# Dressing a greasy patch: a nanobody against a putative PHA system protein

A greasy protein surface poses an awkward problem. Oily side chains there gain by being buried, but only if the binder's shape follows theirs, and any polar group buried along the way needs a partner. The site studied here combines both demands: strands, loops and a helix present leucines, a phenylalanine and a tyrosine, with lysines around them. The target is a putative polyhydroxyalkanoic acid system protein from Hyphomicrobiales, possibly one domain of it. The binder is a nanobody, numbered sequentially along its chain.

Everything said below about contacts and binding comes from computation; none of it was measured in a laboratory.

Target sequence: MSKPIIIVIPHQLGRAEAGRRLKSGLAGIETTLRDKLPILEQTWTEDHLEFRIRLFGYATGGSIDVEDDAVRLLVQLPWPLAVLASKATALIQKQGRTMLEKK

Starting nanobody: EVQLVESGGGLVQPGGSLRLSCAASGYTFSPPIMGWYRQAPGKGREFVAAILVSGNTNYADSVKGRFTISRDNSKNTVYLQMNSLRAEDTAVYYCAAMSEDRPFIIYWGQGTQVTVSS

Predicted complex (target, then binder):
């Protein structure tokens, strides 16, 4: 049985600025990690991102919603990877805060 | 600093067998996931097999039934037993391990060549 990781990152930037900073941070990560963390696809629709990733043969996906006062991330992990959920949640939250704090 | 060192590659005839090894150093505990990818000339890197610290395994369809992944957690070492090798298995084989402290960071080895030829 798989459980989603749900991560909420509060901010006081407003939707437009948070979206800008998030898009910039994700572009930097993709460039740095392209060969090491294969992201299958990303699709932005206004303030919503859909993405798919492949990790050790497991394909999964998720979404990011940018709101006026928070960024909400949802990732579905296949059951064998669920052991990573708690550490992954903490690290993603820290990385997300860093991206939103970068002017 | 995490390092992965592969060994066991070589030249083998079709139908033959090889056993690859990859030793991981610099981890405090066993890596949560270790595995193998391969890259044939002119192609992208493709997934081969993975094993979690729990013992759960995952295989690409093209190698199921022929390859077996195993690990020795006391040595942070992963093995790939490759049987019934075919010409299309020819590639550079890379060991990969997930970081224990950075779940989206994957460490890669230098690669070891496997050539299946008559």
């Amino acid at each position: 049985m798989s459980k989603p990781i749900i991560i909420v990152i509060p901010h006081q930037l407003g939707r437009a600025e948070a979206g800008r900073r998030l898009k910039s941070g994700l572009a930097g990560i993709e460039t740095t990690l392209r060969d090491k963390l294969p992201i299958l696809e990303q699709t932005w629709t206004e303030d919503h991102l859909e993405f798919r990733i492949r990790l050790f043969g497991y394909a999964t996906g998720g979404s990011i919603d940018v709101e006026d006062d928070a960024v909400r991330l949802l990732v579905q992990l296949p059951w064998p990877l669920a052991v990573l959920a708690s550490k992954a949640t903490a690290l993603i939250q820290k990385q997300g805060r860093t991206m939103l704090e970068k002017k | 600093e995490v390092q992965l060192v592969e060994s066991g590659g070589g030249l083998v005839q079709p139908g033959g067998s090889l056993r690859l090894s990859c030793a991981a150093s610099g981890y405090t505990f066993s890596p949560p996931i270790m595995g193998w990818y391969r890259q044939a000339p002119g192609k992208g890197r493709e997934f081969v097999a993975a094993i979690l610290v729990s013992g759960n395994t995952n295989y690409a369809d093209s190698v199921k039934g022929r390859f077996t992944i195993s690990r020795d957690n006391s040595k942070n070492t992963v093995y790939l037993q490759m049987n019934s090798l075919r010409a299309e298995d020819t590639a550079v084989y890379y060991c990969a391990a997930m970081s224990e402290d950075r779940p989206f960071i994957i460490y890669w080895g230098q690669g070891t060549q496997v050539t299946v030829s008559s």

In the starting model, target F56 sat at the center, touched by binder residues I33, Y37, F47, A50, A96, M98 and I106. The side chains of Y37 and N58 also hydrogen-bonded to F56's backbone. L52 covered target Y58 and P80, while P103 lay against K87, A88 and L91 on the target helix. This design was the first current lead.

## Round 1: P32G/N58S/A96M/F104Q

The edits were P32→G in CDR1, N58→S in CDR2, and A96→M and F104→Q in CDR3. In the lead, P32 packed against target L84, N58 against Y58 while bonding to F56's backbone, A96 against F56, and F104 against I92.

Regarding the target, the P32G/N58S/A96M/F104Q variant was predicted to be a far worse binder than the current lead, which stayed in place. The variant could not be placed reliably, so no new contacts can be read. One plausible factor is Q104, a polar side chain where an aromatic one had met I92.

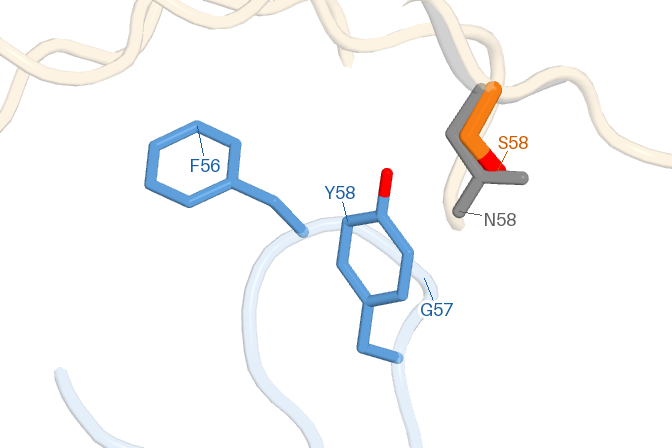
Close-up of N58S near target residues F56, G57 and Y58, with the old side chain gray, the new one orange and the target's residues blue. Dashes in these pictures mark polar contacts in a single prediction; the text counts only contacts that most of the models share.

## Round 2: A97F/P103R/F104V

All three edits fell in CDR3: A97→F, P103→R and F104→V. A97 only grazed target F56, P103 packed on K87, A88 and L91, and F104 on I92.

Judged against the current lead, A97F/P103R/F104V was predicted to confer about the same binding to the target, so the lead was kept. F97 still only grazed F56, R103 came lightly near Q95, and V104 held no lasting contact. Elsewhere, I33 gained L84 and M98 lost L55. These contacts do not explain why the ranking held.

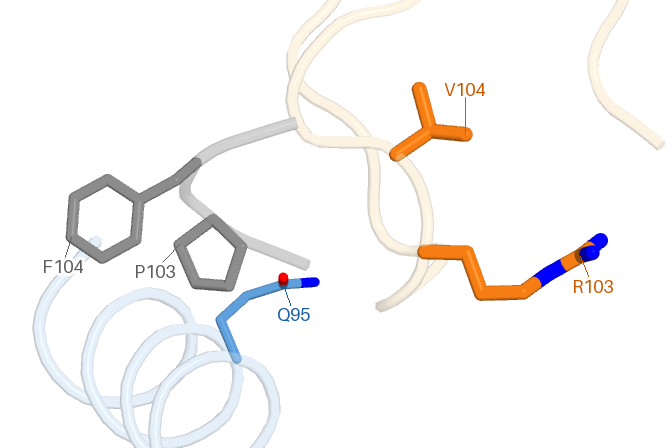
Close-up of F104V and P103R near target Q95, with the old binder laid onto the new pose.

## Round 3: I33K/M98W/R102K/F104I

The edits were I33→K in CDR1 and M98→W, R102→K and F104→I in CDR3. I33 had packed on target F56 and L81, M98 on L55, F56 and L84, and F104 on I92; R102 had touched L91 only lightly.

The likely effect of I33K/M98W/R102K/F104I, by prediction, was that binding got much weaker, and the lead stood. No trustworthy placement emerged. K33 offers a likely reason, since it puts a charge where a greasy side chain had met F56 and L81.

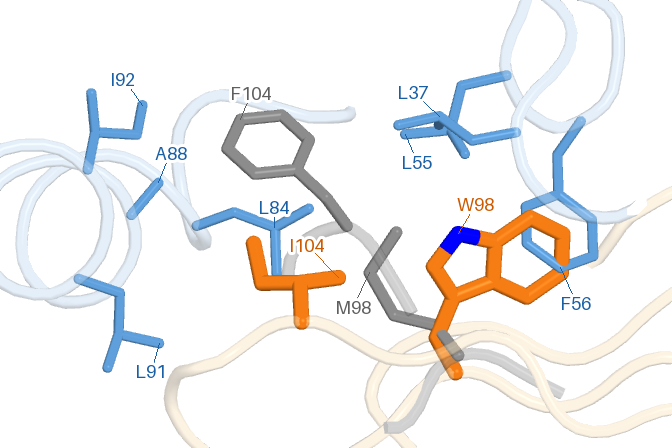
Close-up of F104I and M98W near target residues including L55, F56, L84 and I92, with the variant laid onto the earlier pose.

## Round 4: L52Q/N58D/I105V/I106L

L52→Q and N58→D changed CDR2; I105→V and I106→L changed CDR3. L52 had covered target Y58 and P80, N58 had held F56's backbone and packed on Y58, and I106 had packed on L55 and F56. I105 had no steady contact.

The predicted change in binding for L52Q/N58D/I105V/I106L was a large decrease, leaving the lead untouched. The model gave no dependable position for the variant. Perhaps Q52, being polar, suited the greasy face of Y58 and P80 poorly.

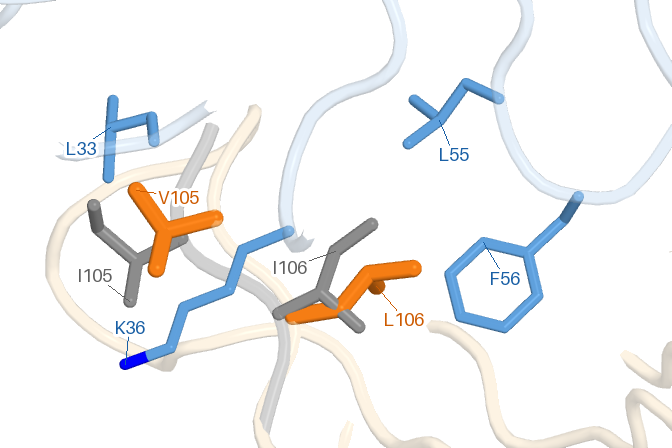
Close-up of I106L and I105V near target residues L33, K36, L55 and F56, with the variant laid onto the earlier pose.

## Round 5: G35Y/A50V/F104W

This round made G35→Y in CDR1, A50→V in CDR2 and F104→W in CDR3. G35 had brushed target F56, A50 had packed on it, and F104 had packed on I92.

After G35Y/A50V/F104W, the predicted affinity for the target was much lower, and the lead did not change. Again the pose was too uncertain to read contacts from. All three new side chains are larger, so crowding, notably around F56, is a reasonable guess.

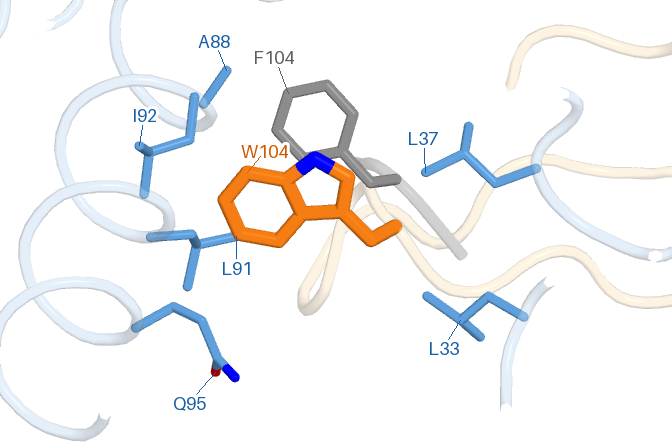
Close-up of F104W near target residues including L37, A88, L91 and I92, with the variant laid onto the earlier pose.

## Round 6: L52W/N56L/A97G/R102L

The edits were L52→W and N56→L in CDR2, and A97→G and R102→L in CDR3. L52 had packed on target Y58 and P80. The other three had made only light contact: N56 with W79, A97 with F56, and R102 with L91.

Where L52W/N56L/A97G/R102L was made, this binder's predicted affinity climbed, and the variant became the current lead. W52 hydrogen-bonded to Y58 and packed on Y58, P80, L81 and V83. L56 now packed on W79 and P80, and L102 on L91, while G97 still only grazed F56. F104 gained L77, though P32 lost L84. Added greasy surface, much of it aromatic, probably helped, but the four edits were not separated.

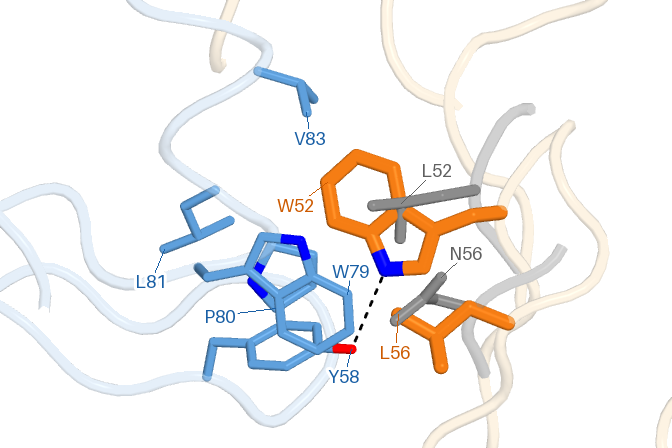
Close-up of L52W and N56L near target residues Y58, W79, P80, L81 and V83.

## Round 7: W52L/L56S/L102R

W52→L and L56→S altered CDR2, and L102→R altered CDR3. In the lead, W52 bonded to target Y58 and packed on Y58, P80, L81 and V83; L56 packed on W79 and P80, and L102 on L91.

Regarding the target, the W52L/L56S/L102R variant was predicted to be a far worse binder than the current lead, which was retained. L52 kept only P80, and neither S56 nor R102 had a steady contact, although I33 gained L81. The loss of greasy surface at these positions is a likely cause. With G97 unchanged, the result favors the W52, L56 and L102 trio as a group.

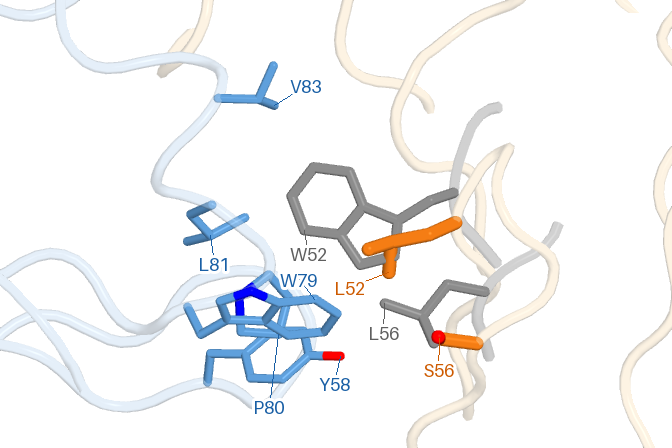
Close-up of W52L and L56S near target residues Y58, W79, P80, L81 and V83.

## Round 8: I33G/T57D/F104W

Here I33→G changed CDR1, T57→D changed CDR2 and F104→W changed CDR3. I33 packed on target F56, T57 grazed Y58, and F104 packed on P38, L55, L77 and A88.

Judged against the current lead, I33G/T57D/F104W was predicted to confer strongly diminished binding to the target; the lead remained. G33 merely grazed F56, and D57 had no steady partner. W104 kept A88 and met I92, but lost P38, L55 and L77. W52 also lost its bond to Y58 and its contact with V83. The bulkier W104 may not fit the pocket that F104 filled.

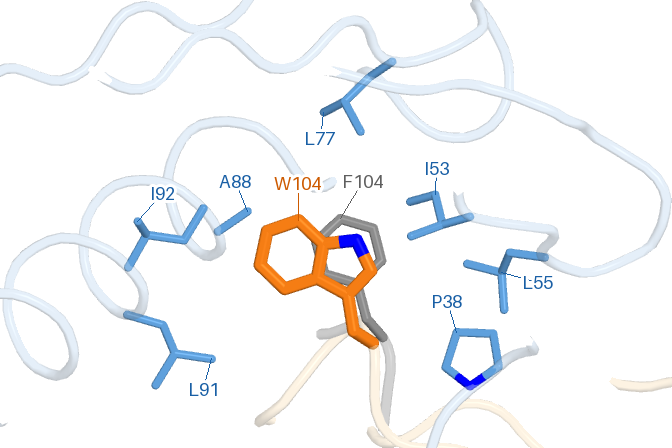
Close-up of F104W near target residues including P38, L55, L77, A88 and I92.

## Round 9: M34I/G97I/D101M

The edits were M34→I in CDR1 and G97→I and D101→M in CDR3. All three old residues made light contact: M34 and G97 with target F56, D101 with K87.

The likely effect of M34I/G97I/D101M, by prediction, was that binding got weaker, so the lead carried on. I34 and I97 still only grazed F56, and M101 had no steady contact. W52 exchanged its bond to Y58 for one to P80's backbone and lost L81 and V83, while P103 gained L84. Removing D101's negative charge near K87 may have contributed.

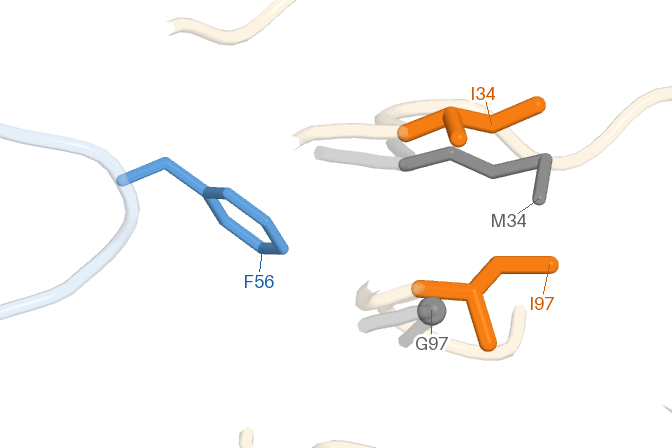
Close-up of M34I and G97I near target residue F56.

## Round 10: W52V/L56I/P103S/F104L

W52→V and L56→I lay in CDR2, P103→S and F104→L in CDR3. W52 bonded to target Y58 and covered Y58, P80, L81 and V83, and L56 packed on W79 and P80. P103 packed on K87, A88 and L91, and F104 on P38, L55, L77 and A88.

The predicted change in binding for W52V/L56I/P103S/F104L was a large decrease, and the lead held. I56 kept both of its contacts, but V52, S103 and L104 made only glancing ones. P32 regained L84, while hydrogen bonds from I106 to K36 and from W108 to D35's backbone disappeared. Lost side-chain size at 52 and 104 is a plausible reason.

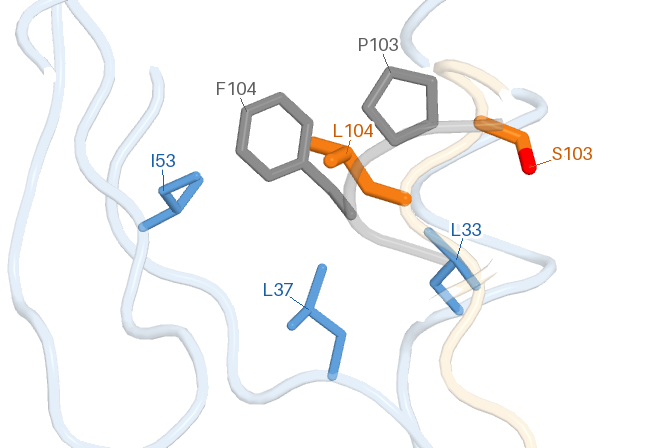
Close-up of F104L and P103S near target residues L33, L37 and I53, with the old binder laid onto the new pose.

## Round 11: I33F/A50G/T57D/F104S

The edits were I33→F in CDR1, A50→G and T57→D in CDR2, and F104→S in CDR3. I33 and A50 packed on target F56, T57 grazed Y58, and F104 packed on P38, L55, L77 and A88.

After I33F/A50G/T57D/F104S, the predicted affinity for the target was much lower, and the lead stayed. The new contacts could not be assigned with any assurance. S104, small and polar, would probably leave much of the greasy pocket unfilled.

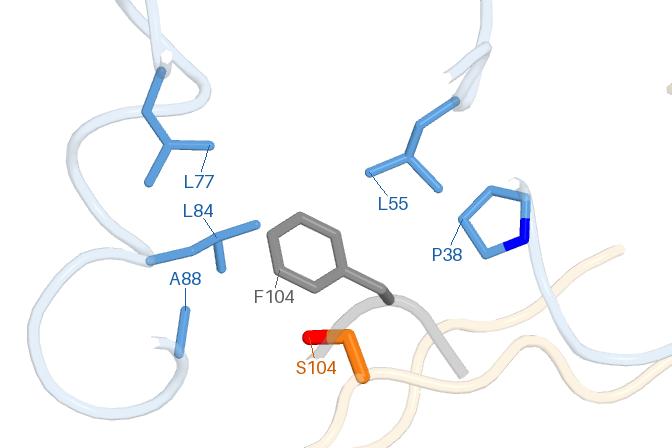
Close-up of F104S near target residues P38, L55, L77, L84 and A88, with the variant laid onto the earlier pose.

## Round 12: M34I/N58W/F104L/I106A

This round combined M34→I in CDR1, N58→W in CDR2, and F104→L and I106→A in CDR3. M34 grazed target F56, and N58 held F56's backbone and packed on Y58. F104 packed on P38, L55, L77 and A88; I106 packed on P38 and L55 and shared a backbone-to-backbone hydrogen bond with K36.

Where M34I/N58W/F104L/I106A was made, this binder's predicted affinity slipped badly, and the lead was unchanged. The modelled placement was too doubtful to interpret. The smaller side chains at 104 and 106 may have left greasy target surface uncovered.

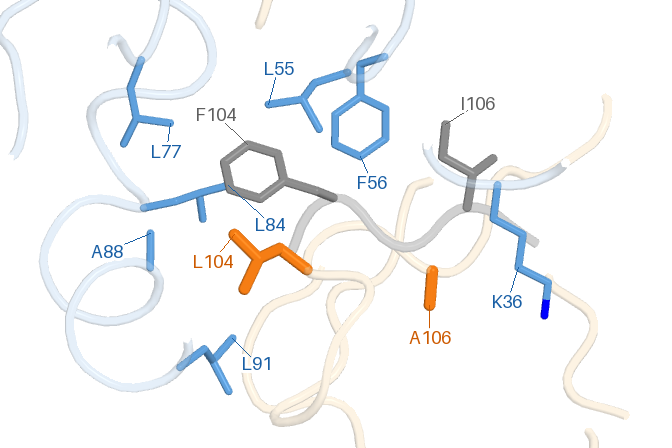
Close-up of F104L and I106A near target residues including K36, L55, L77 and A88.

## Round 13: N58R/F104L/I106K

N58→R changed CDR2; F104→L and I106→K changed CDR3. N58 bonded to target F56's backbone and packed on Y58, F104 filled the space by P38, L55, L77 and A88, and I106 packed on P38 and L55 while pairing with K36 through the backbone.

Regarding the target, the N58R/F104L/I106K variant was predicted to be a far worse binder than the current lead, which survived. R58 bonded to G57's backbone and packed on G57 and Y58, L104 reached only L37, and K106 had no steady contact. M98 gained L81, L102 gained A88 and P103 gained L77, but P103 lost K87 and W52 lost V83 and its bond to Y58. K106 probably suited neither the greasy surface nor nearby K36, which has the same charge.

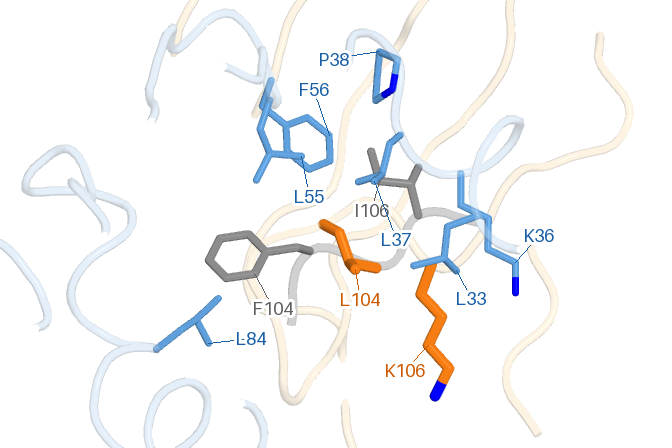
Close-up of F104L and I106K near target residues including K36, L37, P38 and L55.

## Round 14: N58Y/A96F/P103W/I105W

The edits were N58→Y in CDR2 and A96→F, P103→W and I105→W in CDR3. N58 bonded to target F56's backbone and packed on Y58; A96 packed on F56, P103 on K87, A88 and L91, and I105 on K36 and L37.

Judged against the current lead, N58Y/A96F/P103W/I105W was predicted to confer much poorer binding to the target, and the lead was not replaced. The variant had no pose worth reading in detail. Four larger aromatic side chains at once may simply have been too bulky.

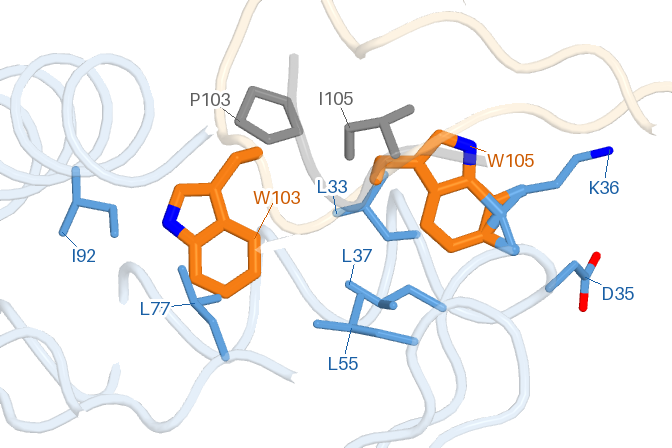
Close-up of P103W and I105W near target residues including K36, L37, L55 and L77.

## Round 15: G35L/N58Y/G97S

G35→L changed CDR1, N58→Y CDR2 and G97→S CDR3. G35 and G97 grazed target F56, while N58 held F56's backbone and packed on Y58.

The likely effect of G35L/N58Y/G97S, by prediction, was that binding got much weaker; the lead persisted. Its contacts, too, were left unresolved. Added bulk at 35 and 58, close to F56, is a possible cause.

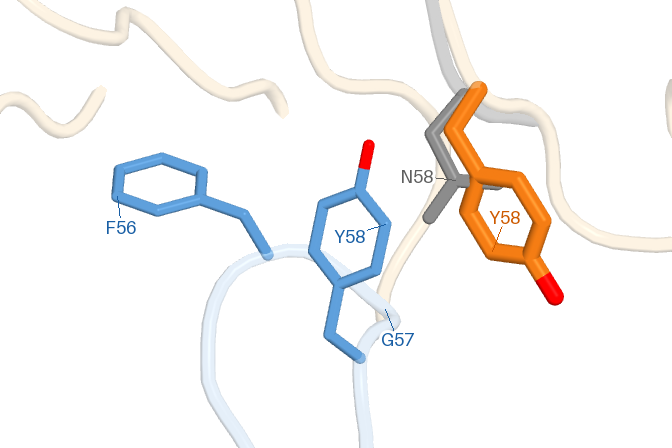
Close-up of N58Y near target residues F56, G57 and Y58, with the variant laid onto the earlier pose.

## Round 16: G97N/S99P/I106L

All three edits were in CDR3: G97→N, S99→P and I106→L. G97 grazed target F56 and S99 had no steady contact. I106 packed on P38 and L55 and paired with K36 through the backbone.

The predicted change in binding for G97N/S99P/I106L was an increase, and this variant took over as the current lead. N97 still only grazed F56, and P99 touched nothing steadily. L106 kept the backbone bond to K36 and packed on K36, L55 and F56. Leucine preserves isoleucine's greasy character and size, which fits the retained contacts, but they do not show which edit produced the gain.

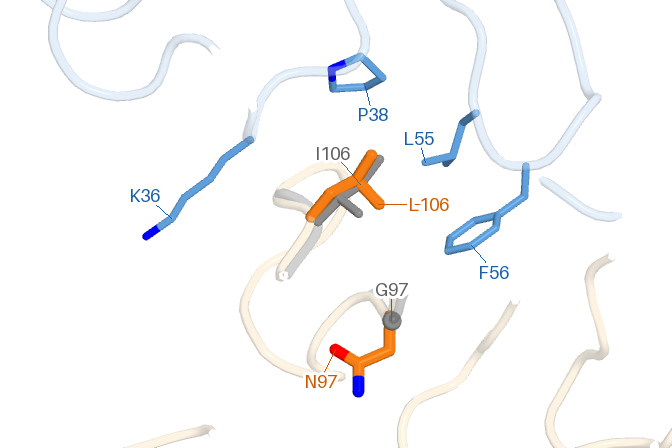
Close-up of I106L and G97N near target residues K36, P38, L55 and F56.

## The best design and what this target wants

The round 16 variant finished as the best design, predicted to bind far better than the starting nanobody.

Final design: EVQLVESGGGLVQPGGSLRLSCAASGYTFSPPIMGWYRQAPGKGREFVAAIWVSGLTNYADSVKGRFTISRDNSKNTVYLQMNSLRAEDTAVYYCANMPEDLPFILYWGQGTQVTVSS

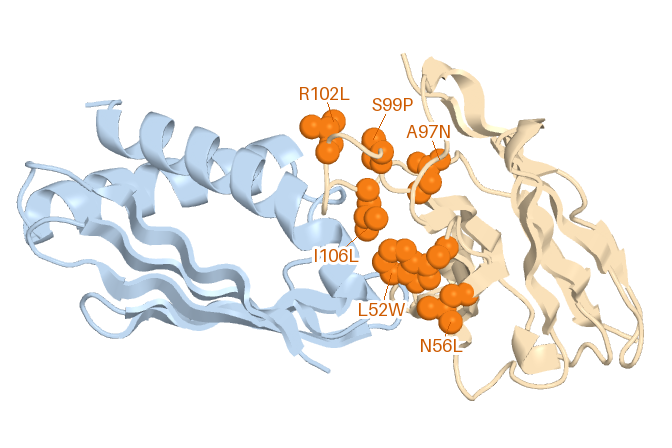
The whole final complex, with the target pale blue, the binder pale orange and the side chains that differ from the start shown as orange spheres.

The predictions favor a broad greasy interface with a few well-placed polar contacts. Position 52 wants a large aromatic: tryptophan covers target Y58, P80, L81, V83 and L84 and bonds to Y58, while sets carrying glutamine, leucine or valine there fell far behind. Leucine at 56 suits W79 and P80, and leucine at 102 suits L91, though their separate shares are unknown.

In CDR3, phenylalanine at 104 fills the pocket formed by P38, I53, L55, L77, L84 and A88. Once that pocket was occupied, every set replacing it ranked far worse, whether the newcomer was larger, smaller or polar. Position 106 wants a greasy side chain. Leucine appeared in both a losing and a winning set, so its advantage over isoleucine is unproven, but alanine and lysine appeared only in losing ones. Proline at 103 rests well on K87, A88 and L91, and E100, never edited, forms a salt bridge with K87.

Around F56, the predictions favor keeping I33, A50, A96 and the unedited framework residues Y37 and F47. Asparagine at 58 bonds to F56's backbone, and all six sets that changed it ranked far worse, always alongside other edits. Position 97 remains unclear, since its outcomes varied with the accompanying edits. The main things to avoid are charge or polarity facing the greasy surface, lost size at 52 and 104, and extra bulk close to F56.